# Side-chain replacements in a nanobody against a BrnT family toxin

Target, a BrnT family toxin from Pseudomonadota: MIEFDPDKARLNRLKHGIDFTDVEPVFFDPRAFTTDRPWPTPRGTELRHITTGTDALGRVVTVVWTRRGTNLRLISARRPREDERKHYEEVG

Starting nanobody, numbered sequentially along the chain: EVQLAESGGGLVEPGGSLRLSCAASGRVRIGILAGWGRQAPGKQRELVATIITPDSINYVDSVKGRFTISRDNAKNTVYLQMNSLKPEDTAVYYCNALLRDERGITYTSWGQGTQVTVSS

Folding the sequences together gives this model.
Amino acid sequence: MIEFDPDKARLNRLKHGIDFTDVEPVFFDPRAFTTDRPWPTPRGTELRHITTGTDALGRVVTVVWTRRGTNLRLISARRPREDERKHYEEVG
Amino acid sequence: EVQLAESGGGLVEPGGSLRLSCAASGRVRIGILAGWGRQAPGKQRELVATIITPDSINYVDSVKGRFTISRDNAKNTVYLQMNSLKPEDTAVYYCNALLRDERGITYTSWGQGTQVTVSS
């Protein structure tokens, strides 16, 4: 359903202090906003989605993800940039 | 139990229009991701339109310019406006959405489907 590579989840926690298991509420945040970014991969271009919203711990986070069939694949979760946070706060 | 219900399918002449609706059960919440897929006879189901709130919208090439996906969060409903319909659009159309139930479990689900038939 929501899927991720366990090794990348561990690295994301070490690098950004955000656990992939805490970001699920972002996908149900009515104030969340998303931008699309084409991303080159060895298999061609993948459409990545960059979504900013509030996580399970009440933090504003930015989640990079892609659609894999009927699953959502988490790629990274980080603190929002200043412009992303400001935009999110203007909506709410 | 059925959590997504499609409606609005039917028989239509080529060039005609239909508006499909997908309503979620009141106990289930649609997340930021929803879409429509279709399955023609003898073919695999394919996604044809997706929406990620607020306005990330993607279509397959065969329906671009003819189909429009939208959603109404107040009504917990996703729509597919289908214009300039062609015989090759004949299929069962299924709603797909990211859902969260009352226990907080997150999953994706398909509806039961609604038949669209385009023929003279």

All structures were predicted, and every change in binding came from computational scoring of those interfaces rather than from measurement.

## Trial 1: I32V

I32V in CDR1 probably lowered predicted affinity relative to the starting design, which remained the template. Like isoleucine, valine packed against target Phe27 and formed a backbone hydrogen bond with it. Being a carbon shorter, it may have buried less hydrophobic surface.

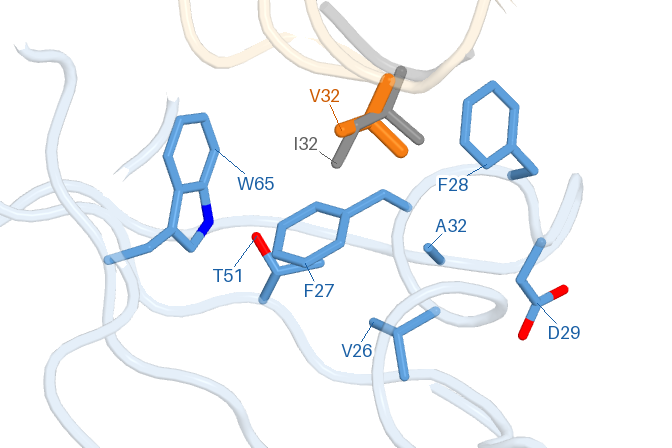
I32V near target Phe27, Phe28 and Trp65, with the old side chain gray, the new one orange and target residues blue. Dashes in these pictures mark polar contacts in a single prediction; the text counts only contacts that most of the models share.

## Trial 2: S56N

S56N in CDR2 left predicted affinity essentially unchanged and was not kept. Asparagine preserved serine's packing on target Thr34 and hydrogen bond to Asp36, and added a bond to the Thr34 backbone. Elsewhere, binder Ile32 reached target Phe28 while binder Leu33 left target Leu72, so gains and losses may have cancelled.

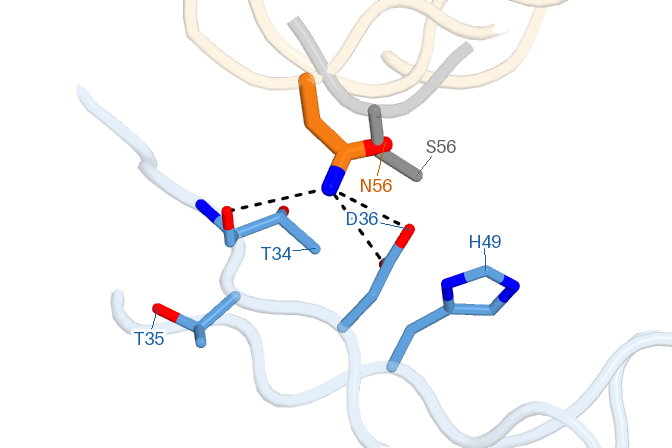
S56N beside target Thr34, Asp36 and His49.

## Trial 3: T53S

The CDR2 replacement T53S scored level with the template, which was retained. Both side chains only grazed target Ala32, Phe33 and Thr34, suggesting that threonine's methyl group contributed little.

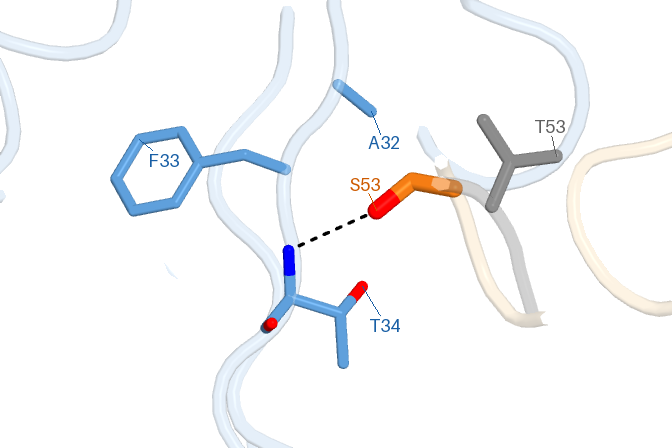
T53S with target Ala32, Phe33 and Thr34.

## Trial 4: I32F

With I32F, predicted affinity was far lower, and the variant was discarded. Isoleucine had rested against target Phe27, whereas the phenylalanine variant could not be placed reliably on the toxin. Together with the valine result, this suggested a snug site with little room for an aromatic ring.

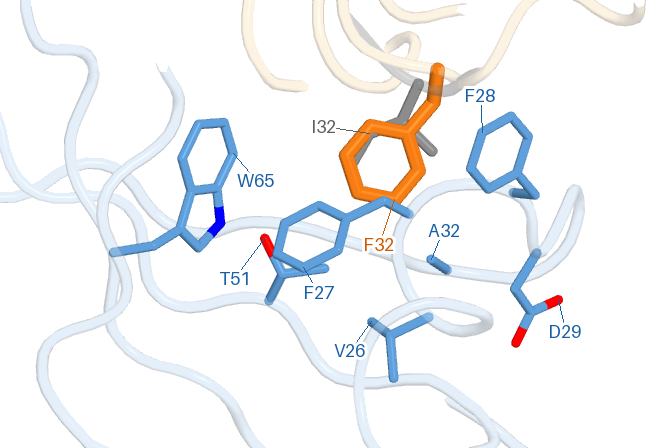
I32F among target Val26, Phe27, Phe28 and Trp65.

## Trial 5: G31D

G31D in CDR1 scored far below the template and was dropped. Gly31 had only brushed target Phe27 and Phe28, yet no dependable complex emerged with aspartate. A charged side chain may have crowded this aromatic patch, or the loop may have needed glycine's backbone freedom.

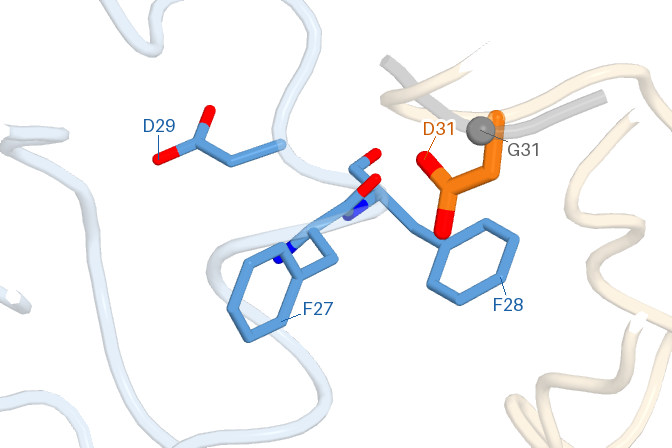
G31D laid onto the template's pose, near target Phe27, Phe28 and Asp29.

## Trial 6: G31I and I32V

Pairing G31I with I32V lowered predicted affinity sharply, so the template stood. The position of CDR1 beside target Phe27 and Phe28 became uncertain. Because I32V alone had preserved the binding mode, Ile31 was the likelier cause, suggesting that even a hydrophobic side chain fitted poorly in place of glycine.

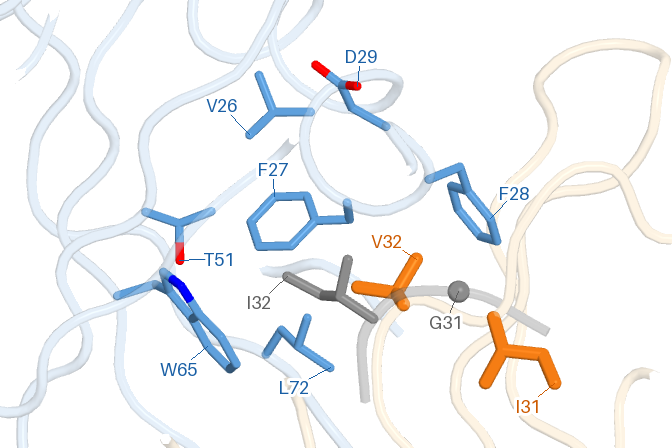
G31I and I32V laid onto the template's pose, near target Phe27, Phe28 and Trp65.

## Trial 7: I32P, I52V and T108D

The combination of I32P, I52V and T108D scored far below the template and was rejected. No reliable arrangement was found. Previously, binder Ile32 had hydrogen-bonded to the backbone of target Phe27, Ile52 had packed against target Thr34, His49 and Trp65, and Thr108 in CDR3 had bonded to the target Thr70 backbone. Proline lacks an amide hydrogen and could have disrupted the Phe27 bond, but no replacement was isolated.

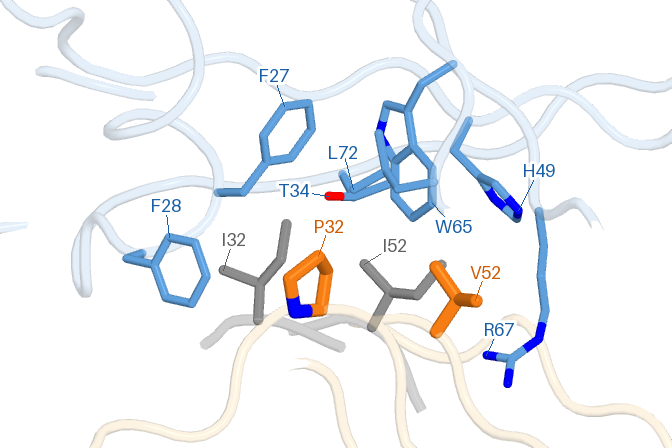
I32P and I52V with target Phe27, Thr34, His49 and Trp65.

## Trial 8: R29N and T106D

Predicted affinity was lower with R29N in CDR1 and T106D in CDR3, and neither was kept. Arg29 had packed on target Phe28 and bonded to its backbone, whereas asparagine scarcely reached it. Asp106 still lay against Phe28, but exchanged threonine's hydrogen bond to target Glu24 for a probably repulsive meeting of negative charges. Binder Leu98 also lost contact with target Leu72.

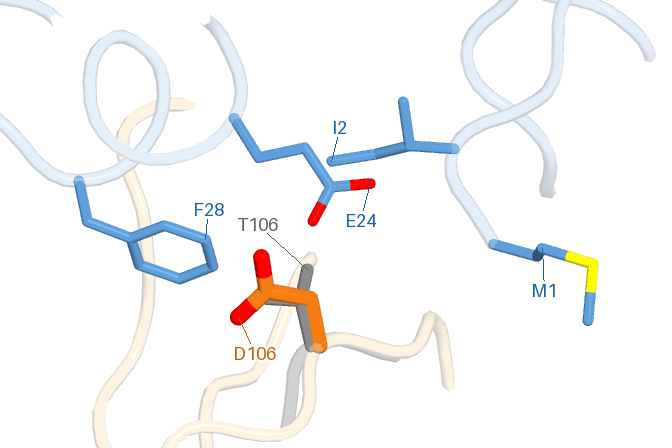
T106D beside target Ile2, Glu24 and Phe28.

## Trial 9: G31I and S56I

G31I with S56I gave a much lower predicted affinity and was set aside. The binder's placement was again unresolved, as in every variant lacking Gly31. Isoleucine also could not reproduce the side-chain hydrogen bond from Ser56 to target Asp36, although its separate cost remained unknown.

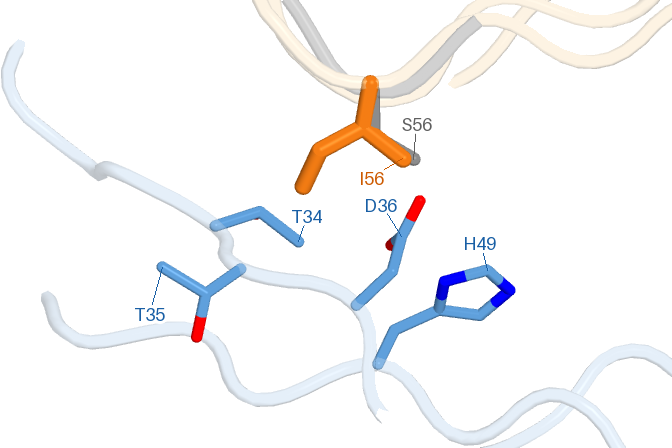
S56I laid onto the template's pose, near target Thr34, Asp36 and His49.

## Trial 10: P54G and Y107Q

P54G in CDR2 with Y107Q in CDR3 scored far above the template and replaced it. The contacts did not explain this gain. Gly54 gave up proline's packing on target Phe33, Gln107 merely skimmed target Met1 as tyrosine had, and binder Leu33 left target Leu72. Glycine may have let CDR2 relax, but the two replacements were not tested separately.

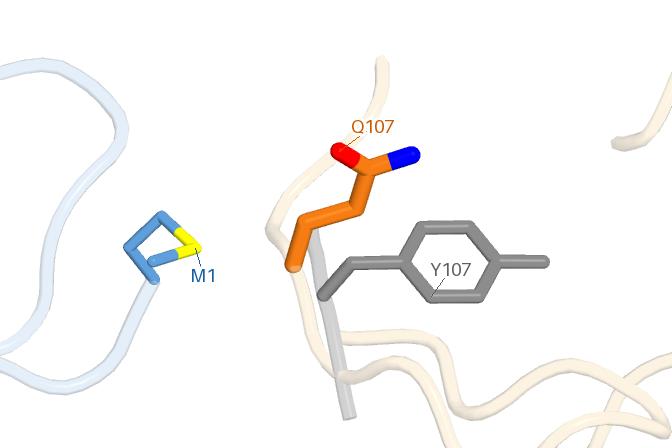
Y107Q next to target Met1.

## Trial 11: T106P

Predicted affinity was higher with T106P, and this variant became the template. Threonine had bonded to target Glu24 and touched Phe28. Proline lost that bond but packed against target Ile2, Glu24 and Phe28, and its backbone hydrogen-bonded to that of Met1. Binder Ile105 also settled onto Met1, while binder Arg29 stopped packing on Phe28. The rigid ring plausibly held CDR3 against the toxin's N-terminal strand.

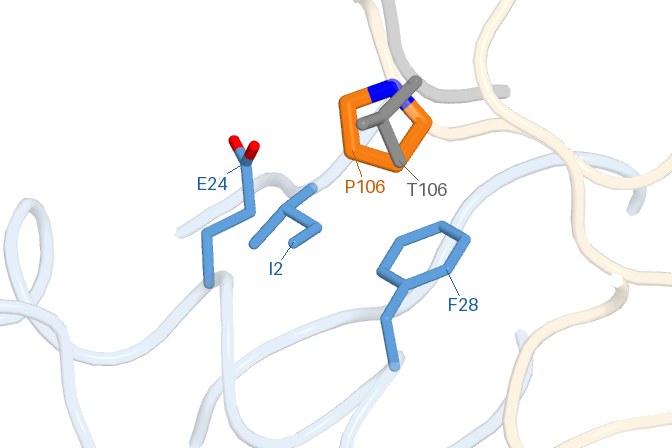
T106P with target Ile2, Glu24 and Phe28.

## Trial 12: P106V and T108F

Together, P106V and T108F scored below the template and were not adopted. Valine retained proline's contacts. Phe108 kept threonine's packing on target Arg67 and backbone bond with Thr70, and also packed against Trp65, Thr70, Asn71 and Leu72. However, binder Leu98 left target Phe27 and binder Ile105 left target Met1. Either the loss of proline's rigidity or the added bulk could have shifted CDR3.

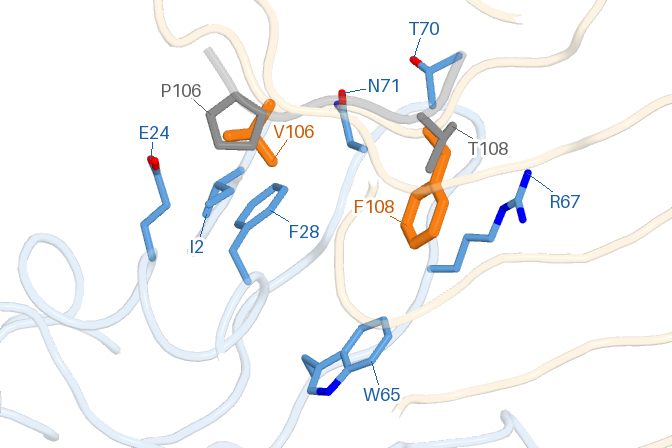
P106V and T108F with target Ile2, Glu24, Phe28, Trp65, Arg67 and Thr70.

## Trial 13: I52V, I105V and T108F

Combining I52V, I105V and T108F lowered predicted affinity, leaving the template in place. Val52 still met target Thr34 and Trp65 but no longer His49, and Val105 nearly lost target Met1. Phe108 packed on target Arg67, Thr70 and Leu72 without the backbone bond, and binder Asn58 lost its hydrogen bond to target Asp36. These losses apparently outweighed new contacts from binder Asp55 to target Thr34 and from framework Asn73 to the target Pro30 backbone.

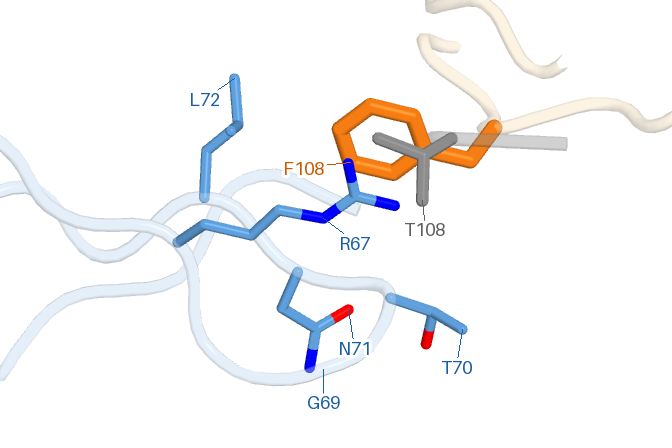
T108F beside target Arg67, Thr70, Asn71 and Leu72.

## Trial 14: I32K and T108E

A variant carrying I32K and T108E scored far below the template and was abandoned. No trustworthy complex was obtained. Lysine introduced charge where isoleucine had packed on target Phe27, and glutamate replaced the threonine beside target Arg67 and Thr70. Burying the lysine was a plausible cost, although either replacement could have been responsible.

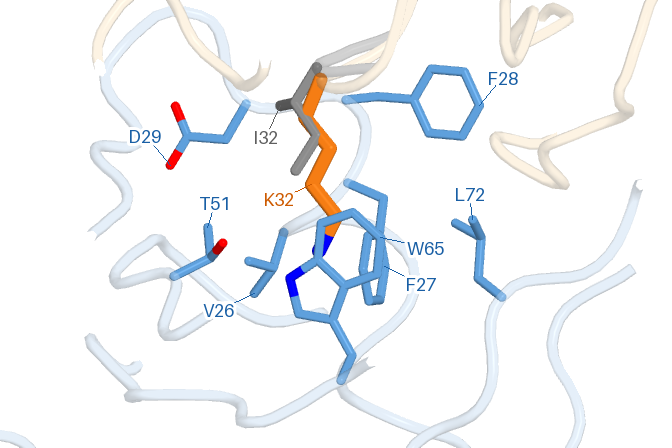
I32K laid onto the template's pose, near target Phe27, Phe28 and Trp65.

## Trial 15: L33F, I52F and T108F

L33F, I52F and T108F together gave a higher predicted affinity, and all were carried forward. Leu33 in CDR1 had packed on target Trp65 and Arg67, whereas Phe33 only grazed Arg67. Phe52 kept isoleucine's contacts with target Thr34, His49 and Trp65. Phe108 spread across target Trp65, Arg67, Thr70, Asn71 and Leu72, retaining the Thr70 backbone bond.

Nearby, binder Ile32 reached target Thr51, and binder Thr53 packed on target Pro30 and bonded to the Ala32 backbone. Binder Ser56 lost its Thr34 packing and Asp36 bond, and binder Leu98 left target Leu72. The rings may have filled the surface around Trp65 jointly; Phe108 had appeared in two lower-scoring variants and could not be credited alone.

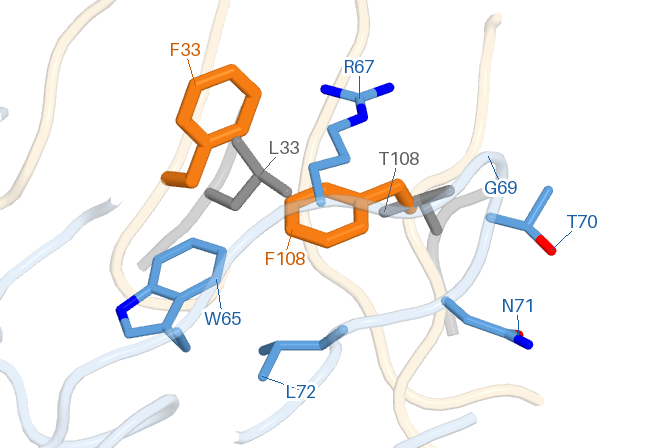
L33F and T108F with target Trp65, Arg67, Thr70 and Leu72.

## Trial 16: I32K, F33D and N96F

Predicted affinity was far lower with I32K, F33D and N96F, which were all rejected. The binding mode could not be established. Lys32 removed the isoleucine packed on target Phe27 and Thr51, Asp33 added another charge to CDR1, and Phe96 in CDR3 lacked the amide that had hydrogen-bonded to target Arg67. Their individual effects could not be separated.

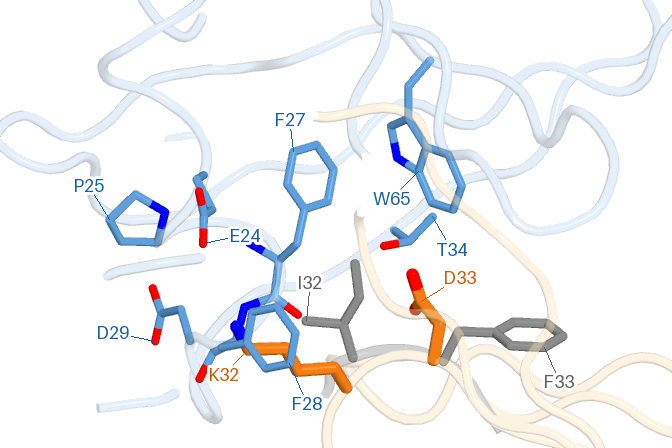
I32K and F33D laid onto the template's pose, near target Phe27, Phe28 and Trp65.

## Final design and target preferences

The best design came from trial 15 and carried L33F, I52F, P54G, T106P, Y107Q and T108F. Its interface was modelled confidently, and its predicted affinity was far higher than that of the starting nanobody.

Final sequence: EVQLAESGGGLVEPGGSLRLSCAASGRVRIGIFAGWGRQAPGKQRELVATIFTGDSINYVDSVKGRFTISRDNAKNTVYLQMNSLKPEDTAVYYCNALLRDERGIPQFSWGQGTQVTVSS

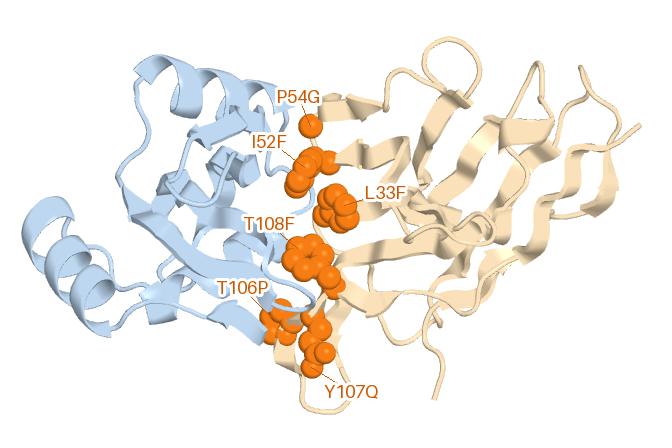
The final complex, with the target pale blue, the binder pale orange and side chains differing from the start shown as orange spheres.

The predictions favored hydrophobic cover of target Phe27 and Phe28 by binder Ile32 and Leu98, with proline at binder position 106 and Ile105 lying along the toxin's N-terminus. Around target Trp65, they favored phenylalanines at binder positions 52 and 108, introduced together with Phe33. Binder Gly54 and Gln107 were favored as a pair, despite making little contact.

Polar partners completed the modelled interface: binder Asn58 bonded to target Asp36, binder Asn96 bonded to target Arg67, and binder Arg100 formed a salt bridge with target Glu24 while packing on Phe28. Binder position 56 accepted serine or asparagine, and position 53 threonine or serine.

The predictions argued most clearly against replacing binder Gly31 or Ile32. Evidence from combined replacements also discouraged an acidic residue facing target Glu24, acidic residues at binder position 108, and shortening binder positions 52 and 105 to valine.